Engineer: The target is RNA polymerase subunit sigma-54 from the Bacteroidota/Chlorobiota group, possibly one domain of it: MSRLRLLVFLLVSLLWLQEAPAQPAGRTLGVGGQVGAPAGVTFKLYRPGTSPLPGYRPDALSVLASWDLGDAFHLHAHLVRERPIPDSPLNYYLGPGAVLGIEGDGLGLGVGGLFGVNFFRERFEVFLELAPRLNLLPATRGHLDAGVGLRYYL

The starting binder is a nanobody: QVQLVESGGGSVQAGGSLRLSCAASGVTPSTPRMGWFRQAPGKQREFVAAISLEFGITYYADSVKGRFTITRDNAKNTMYLQMDSLKPEDTAVYYCNALELSGFSSAEQYWGQGTQVTVSS

In silico complex, binder last:
Amino acid sequence: MSRLRLLVFLLVSLLWLQEAPAQPAGRTLGVGGQVGAPAGVTFKLYRPGTSPLPGYRPDALSVLASWDLGDAFHLHAHLVRERPIPDSPLNYYLGPGAVLGIEGDGLGLGVGGLFGVNFFRERFEVFLELAPRLNLLPATRGHLDAGVGLRYYL
Amino acid sequence: QVQLVESGGGSVQAGGSLRLSCAASGVTPSTPRMGWFRQAPGKQREFVAAISLEFGITYYADSVKGRFTITRDNAKNTMYLQMDSLKPEDTAVYYCNALELSGFSSAEQYWGQGTQVTVSS
Repeated sequence: MSRLRLLVFLLVSLLWLQEAPAQPAGRTLGVGGQVGAPAGVTFKLYRPGTSPLPGYRPDALSVLASWDLGDAFHLHAHLVRERPIPDSPLNYYLGPGAVLGIEGDGLGLGVGGLFGVNFFRERFEVFLELAPRLNLLPATRGHLDAGVGLRYYL
Repeated sequence: QVQLVESGGGSVQAGGSLRLSCAASGVTPSTPRMGWFRQAPGKQREFVAAISLEFGITYYADSVKGRFTITRDNAKNTMYLQMDSLKPEDTAVYYCNALELSGFSSAEQYWGQGTQVTVSS
């Protein structure tokens, strides 16, 4: 490794040590995976212009795409507010959302909420989520989604 | 583990009705569908009906559409197959089935022991 590459690496590393973020500073999009019920690919998009100042409430869009062997595709989307847990490296988030299901020739629709707890380390987020919902189409039915996962912020 | 127990089979005259039940235990949120298959003597097992556990969407084979109705009672973890206007060709062993997803690309099927349905002319 050249001396210039080593110097740049050390300088970049030192800049990262200057921050102890509860959320990824300047990085608005996380991509990752979830296991549980359901399992799938997840995205989390923090809005531009969010200030790290105490007392503000961050807004994020949380998306989860899941599928089962090509017969069913489910898309979950929630608009969440995220707050630090006092005296803890953890945050919690909650907000309303919806689920769309495409299953063969059938269409399903549900509405509900998402509650999550997360932990950030550098560009990584580890999370646990619970998402109760009420399916409205084709028939009214309660359902609970839950999972754990990891996101990487770009 | 998913465990499935069928009941409600028996003998009936053509044009009659039967209601099959499948009691399920060990069903997880990763069980997207449950359903019924049947196997007549000397024939391959064939699909009859299924119900999505997440949205309650129902699926029927063409041979039973309009005559059979699948339902599920979430509180009892029990699936039902109402079979009306039965024909002698509906005579078979009926199996309860559950699909369990494991990871992104793997699935396992669980089967009951079967219940005999006999339709006499």

With each chain numbered sequentially, where do they meet?

Analyst: Mostly on the target's strands and adjoining loops. The binder's CDR2 lies against target His74, Glu103 and Asn135, while CDR1 and CDR3 sit near target Asp68 and Leu69. All structures and outcomes here are computed predictions, not laboratory measurements.

Engineer: In the first round, does S52N+G56S diminish binding?

Analyst: Yes, predicted binding is diminished. In CDR2, Ser52 hydrogen-bonds to target Glu103, and Gly56 grazes target Pro138 and Arg141. The variant cannot be placed reliably, and neither mutation can be blamed alone.

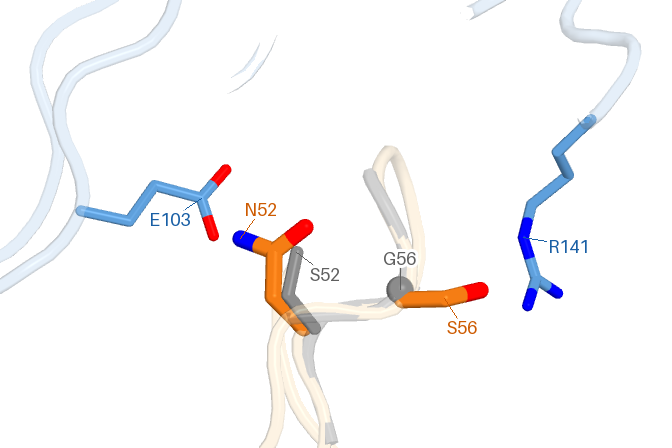
S52N+G56S overlaid on the earlier pose, with old side chains gray, new ones orange, and target Glu103 and Arg141 blue. These views use one predicted model apiece and draw its polar contacts as dashes; the description keeps to bonds found in a majority of the models.

Engineer: Is binding enhanced by S105M?

Analyst: No, it is predicted to weaken. Ser105 in CDR3 only brushes target Leu69, and the methionine variant has no dependable pose, so the contacts offer no explanation.

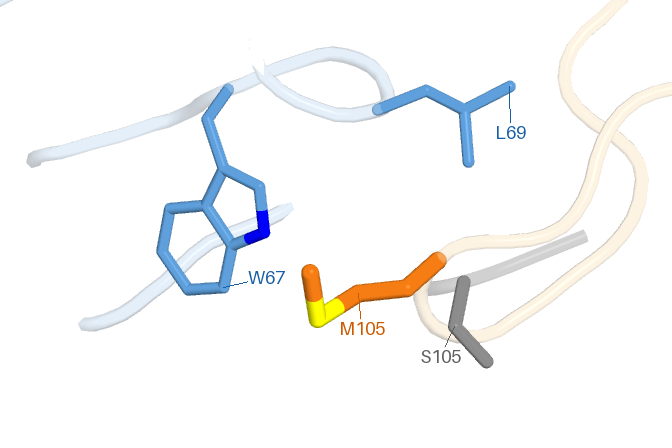
S105M overlaid on the earlier pose, beside target Trp67 and Leu69.

Engineer: Does S30R+F55Y improve on the current lead?

Analyst: No, modelled binding declines, and the pose becomes uncertain. Ser30 in CDR1 hardly reaches the target, whereas Phe55 in CDR2 rests on a patch including target Val99, Gly101 and Leu109. That largely nonpolar surface may suit a hydroxyl poorly, though the arginine could also be responsible.

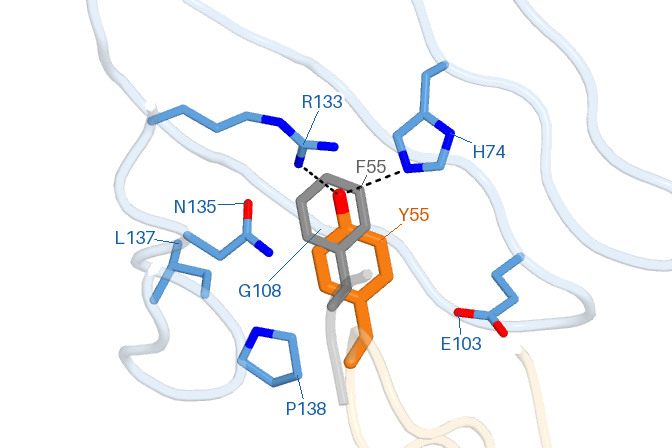
F55Y among target residues including His74, Gly108 and Asn135.

Engineer: Is binding diminished with L53V+S105R?

Analyst: No, it is predicted to stay about the same, so the starting design remains the current lead. Binder position 53 skims target His143 with either side chain, and Arg105 finds no stable partner. Binder Phe55 gains contact with target Leu100, while Tyr59 loses its packing against target Glu103.

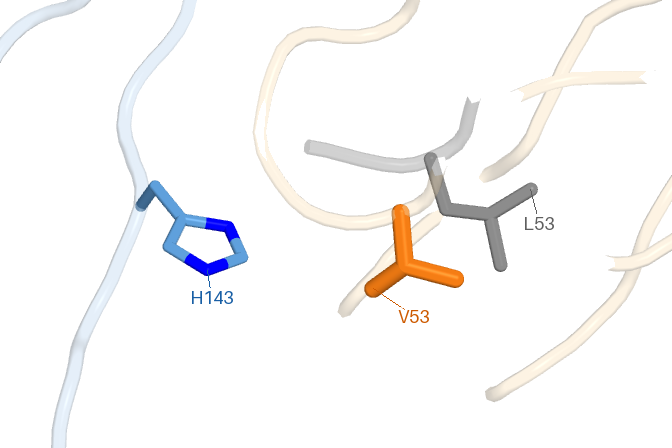
L53V beside target His143.

Engineer: Does E54P+G56S enhance binding?

Analyst: No, computed binding is diminished, with no reliable pose. Glu54 in CDR2 makes a salt bridge to target Arg133, a hydrogen bond to His74 and a backbone hydrogen bond to Asn135. Proline lacks both the carboxylate and the backbone NH, which may matter, but its effect is not separated from G56S.

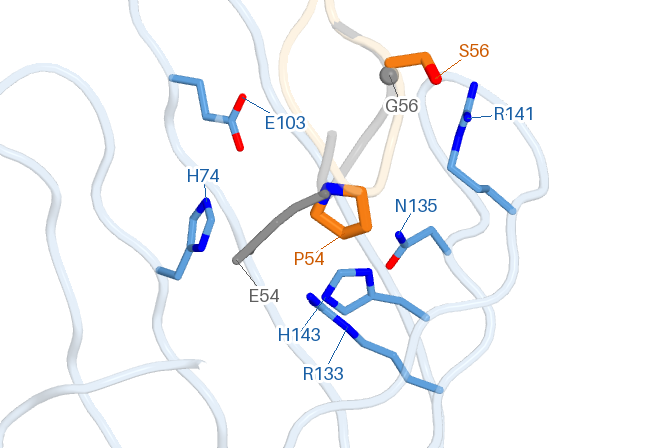
E54P+G56S overlaid on the earlier pose, near target His74, Arg133, Asn135 and Arg141.

Engineer: Compared with the current lead, does P29L+G56D bind better?

Analyst: Yes, predicted binding improves greatly, and this becomes the current lead. Binder Leu29 touches target Ala37 as proline did, but Asp56 forms a salt bridge with target Arg141, which glycine only grazed. Binder Arg72 also settles against Arg141, and Phe55 against target Arg133, although binder Arg33 loses its bridge to target Asp68. The new charge pair is a plausible cause, but the mutations arrive together.

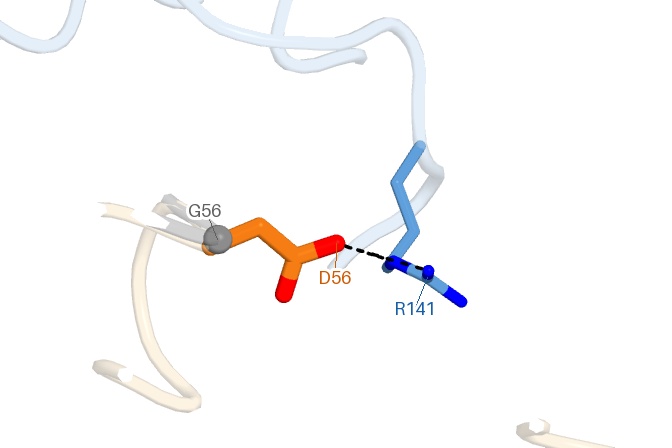
G56D beside target Arg141.

Engineer: Is binding diminished by S52W+D56S?

Analyst: Yes, severely in the prediction, which finds no convincing placement. The binder gives up the hydroxyl that bonds to target Glu103 and the charge that pairs with target Arg141. Tryptophan may also be too bulky here.

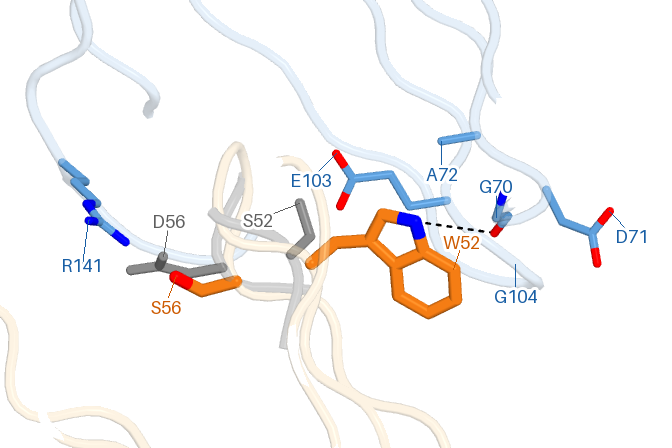
S52W+D56S near target Asp71, Glu103 and Arg141.

Engineer: Is binding enhanced by P32R?

Analyst: Yes, modelled binding is enhanced, and the mutation is kept. Pro32 in CDR1 has no stable contact by this stage. Arginine lies against target Ala37 and Pro38 and forms a salt bridge with Asp68, plausibly helping by giving that acid a partner again. Binder Leu29 loses contact with target Ala37.

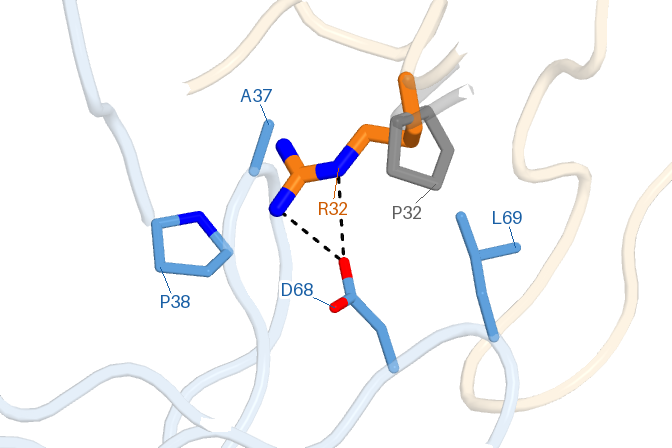
P32R with target Ala37, Pro38, Asp68 and Leu69.

Engineer: Does R32L+E54L improve on the current lead?

Analyst: No, predicted binding declines sharply. Binder Leu32 cannot form the salt bridge to target Asp68. Leu54 still contacts target His74 and Asn135 but loses the backbone hydrogen bond that Glu54 now makes to target Arg133. Either loss could contribute.

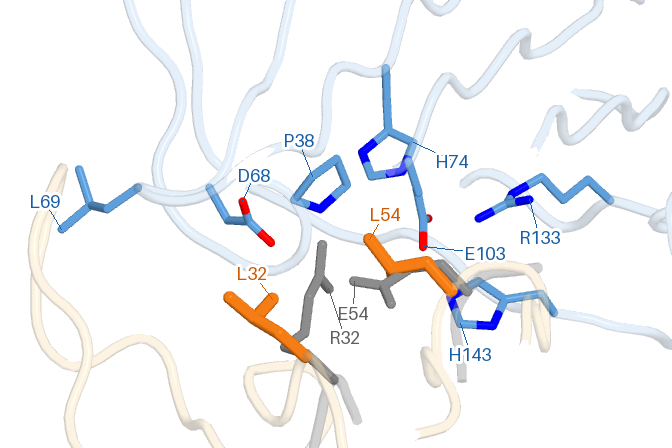
R32L+E54L near target Asp68, His74 and Arg133.

Engineer: Does S105G+Q109H diminish binding?

Analyst: No, it is predicted to be enhanced, and both mutations join the current lead. Neither CDR3 position holds a lasting target contact before or after, so the contacts do not explain the gain.

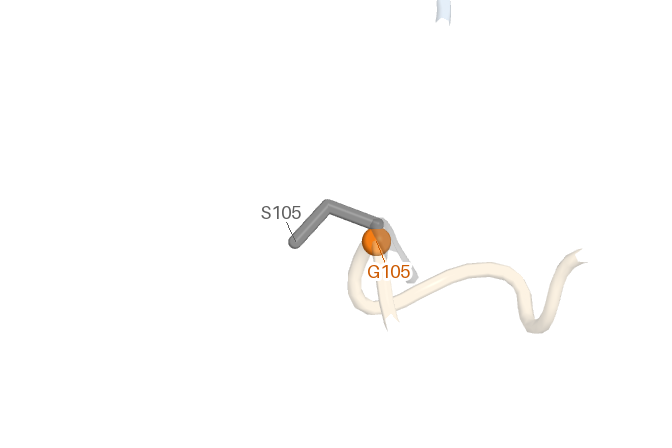
S105G, with no target residue close enough to draw.

Engineer: Is binding enhanced by Y59R+G103N?

Analyst: No, computed binding is diminished. Tyr59 in CDR2 lies against target Glu103 and hydrogen-bonds to it, and arginine trades that for a salt bridge to target Asp71. In CDR3, Asn103 loses glycine's faint contacts around target Gly36. The new bridge apparently does not make up for the combined changes.

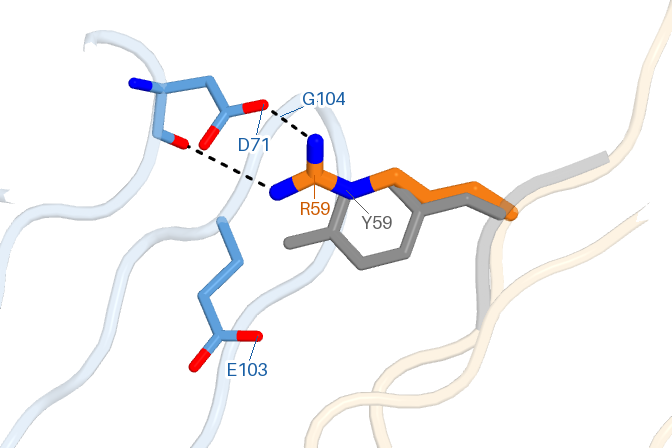
Y59R with target Asp71, Glu103 and Gly104.

Engineer: Against the current lead, is L29G+E54L an improvement?

Analyst: No, predicted binding falls steeply. Binder Leu29 now rests on target Leu144, a nonpolar contact that glycine loses. Leu54 again lacks the backbone bond to target Arg133, and binder Leu53 loses its own to target His143.

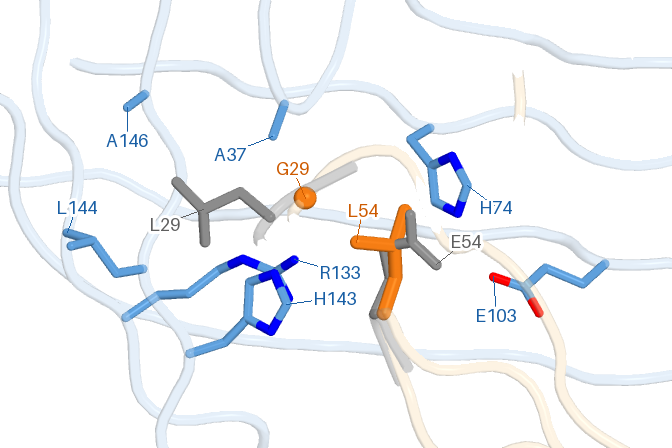
L29G+E54L near target Ala37, Arg133, His143 and Leu144.

Engineer: Is binding diminished by D56E?

Analyst: Yes, the predicted loss is large, even though binder Glu56 keeps the salt bridge to target Arg141. The only contact lost is framework Arg72 packing against that arginine. The extra methylene may disturb the local fit, but the contacts hardly explain so large a drop.

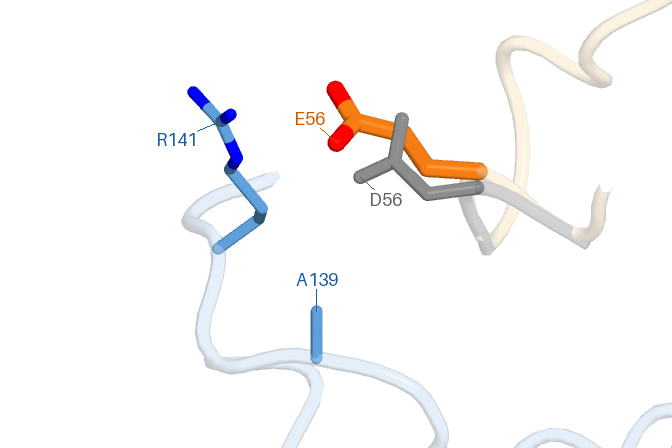
D56E beside target Ala139 and Arg141.

Engineer: Does S52Y+F55K enhance binding?

Analyst: No, modelled binding is greatly diminished, with no trustworthy pose. Binder Lys55 would put a charge on the nonpolar patch around target Val99 and Leu109, and Tyr52 may crowd target Glu103. Their effects cannot be separated.

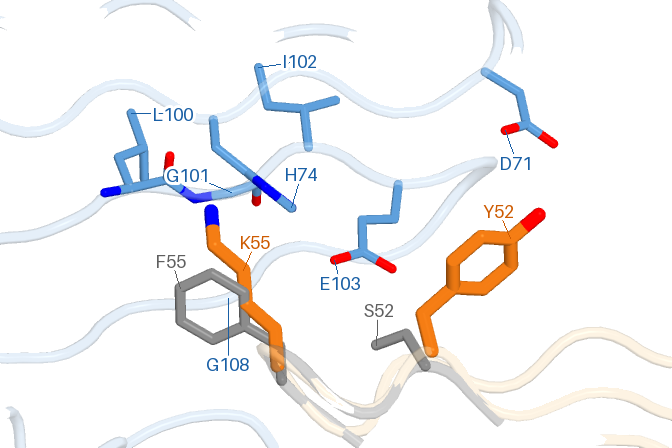
S52Y+F55K overlaid on the earlier pose, near target His74, Leu100, Gly101 and Glu103.

Engineer: Does E54L alone improve on the current lead?

Analyst: No, predicted binding declines steeply. Leucine touches target His74 and His143 and keeps the backbone bond to Asn135. However, the backbone bonds from binder position 54 to target Arg133 and from binder Leu53 to target His143 disappear. Glutamate may hold CDR2 in register with these strands, despite the like charge of target Glu103 nearby.

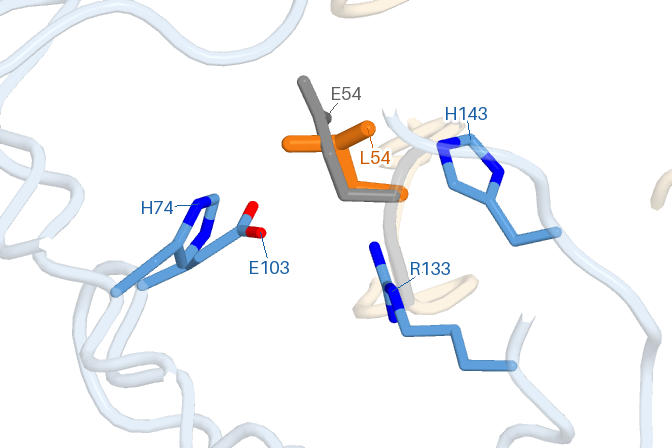
E54L with target His74, Glu103, Arg133 and His143.

Engineer: Which design is best overall?

Analyst: The one carrying P29L+P32R+G56D+S105G+Q109H, predicted to bind far better than the start, with a confidently modelled interface: QVQLVESGGGSVQAGGSLRLSCAASGVTLSTRRMGWFRQAPGKQREFVAAISLEFDITYYADSVKGRFTITRDNAKNTMYLQMDSLKPEDTAVYYCNALELSGFGSAEHYWGQGTQVTVSS

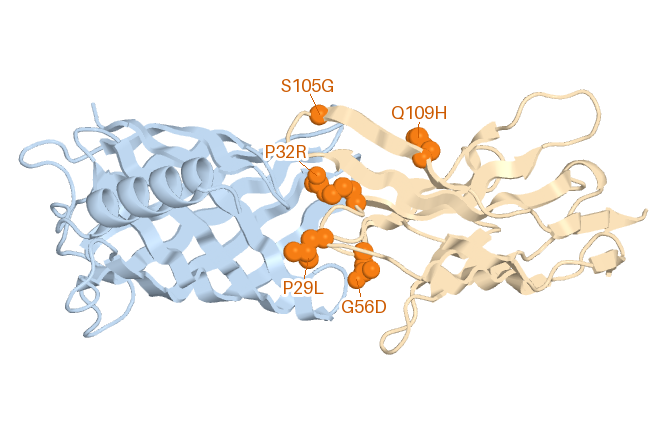
The final complex, with the target pale blue, the binder pale orange and side chains that differ from the start as orange spheres.

Engineer: What does this target want from a binder?

Analyst: The predictions favor an interface centered on CDR2. Aromatic Phe55 covers the target's nonpolar strand patch, with Ile57 against target Leu107 and Pro138. The hydroxyls of binder Ser52 and Tyr59 meet target Glu103, Glu54 makes backbone bonds to target Arg133 and Asn135, and the short acid Asp56 pairs with target Arg141. In CDR1, Arg32 and Arg33 complement target Asp68 and Asp71. Binder Leu29 covers target Leu144, and binder Leu99 and Leu101 cover target Leu69.

The clearest things to avoid in the binder are leucine at 54, glutamate at 56 and methionine at 105. The predictions also lean against enlarging Ser52 or replacing Phe55 or Tyr59, though that evidence comes only from paired mutations.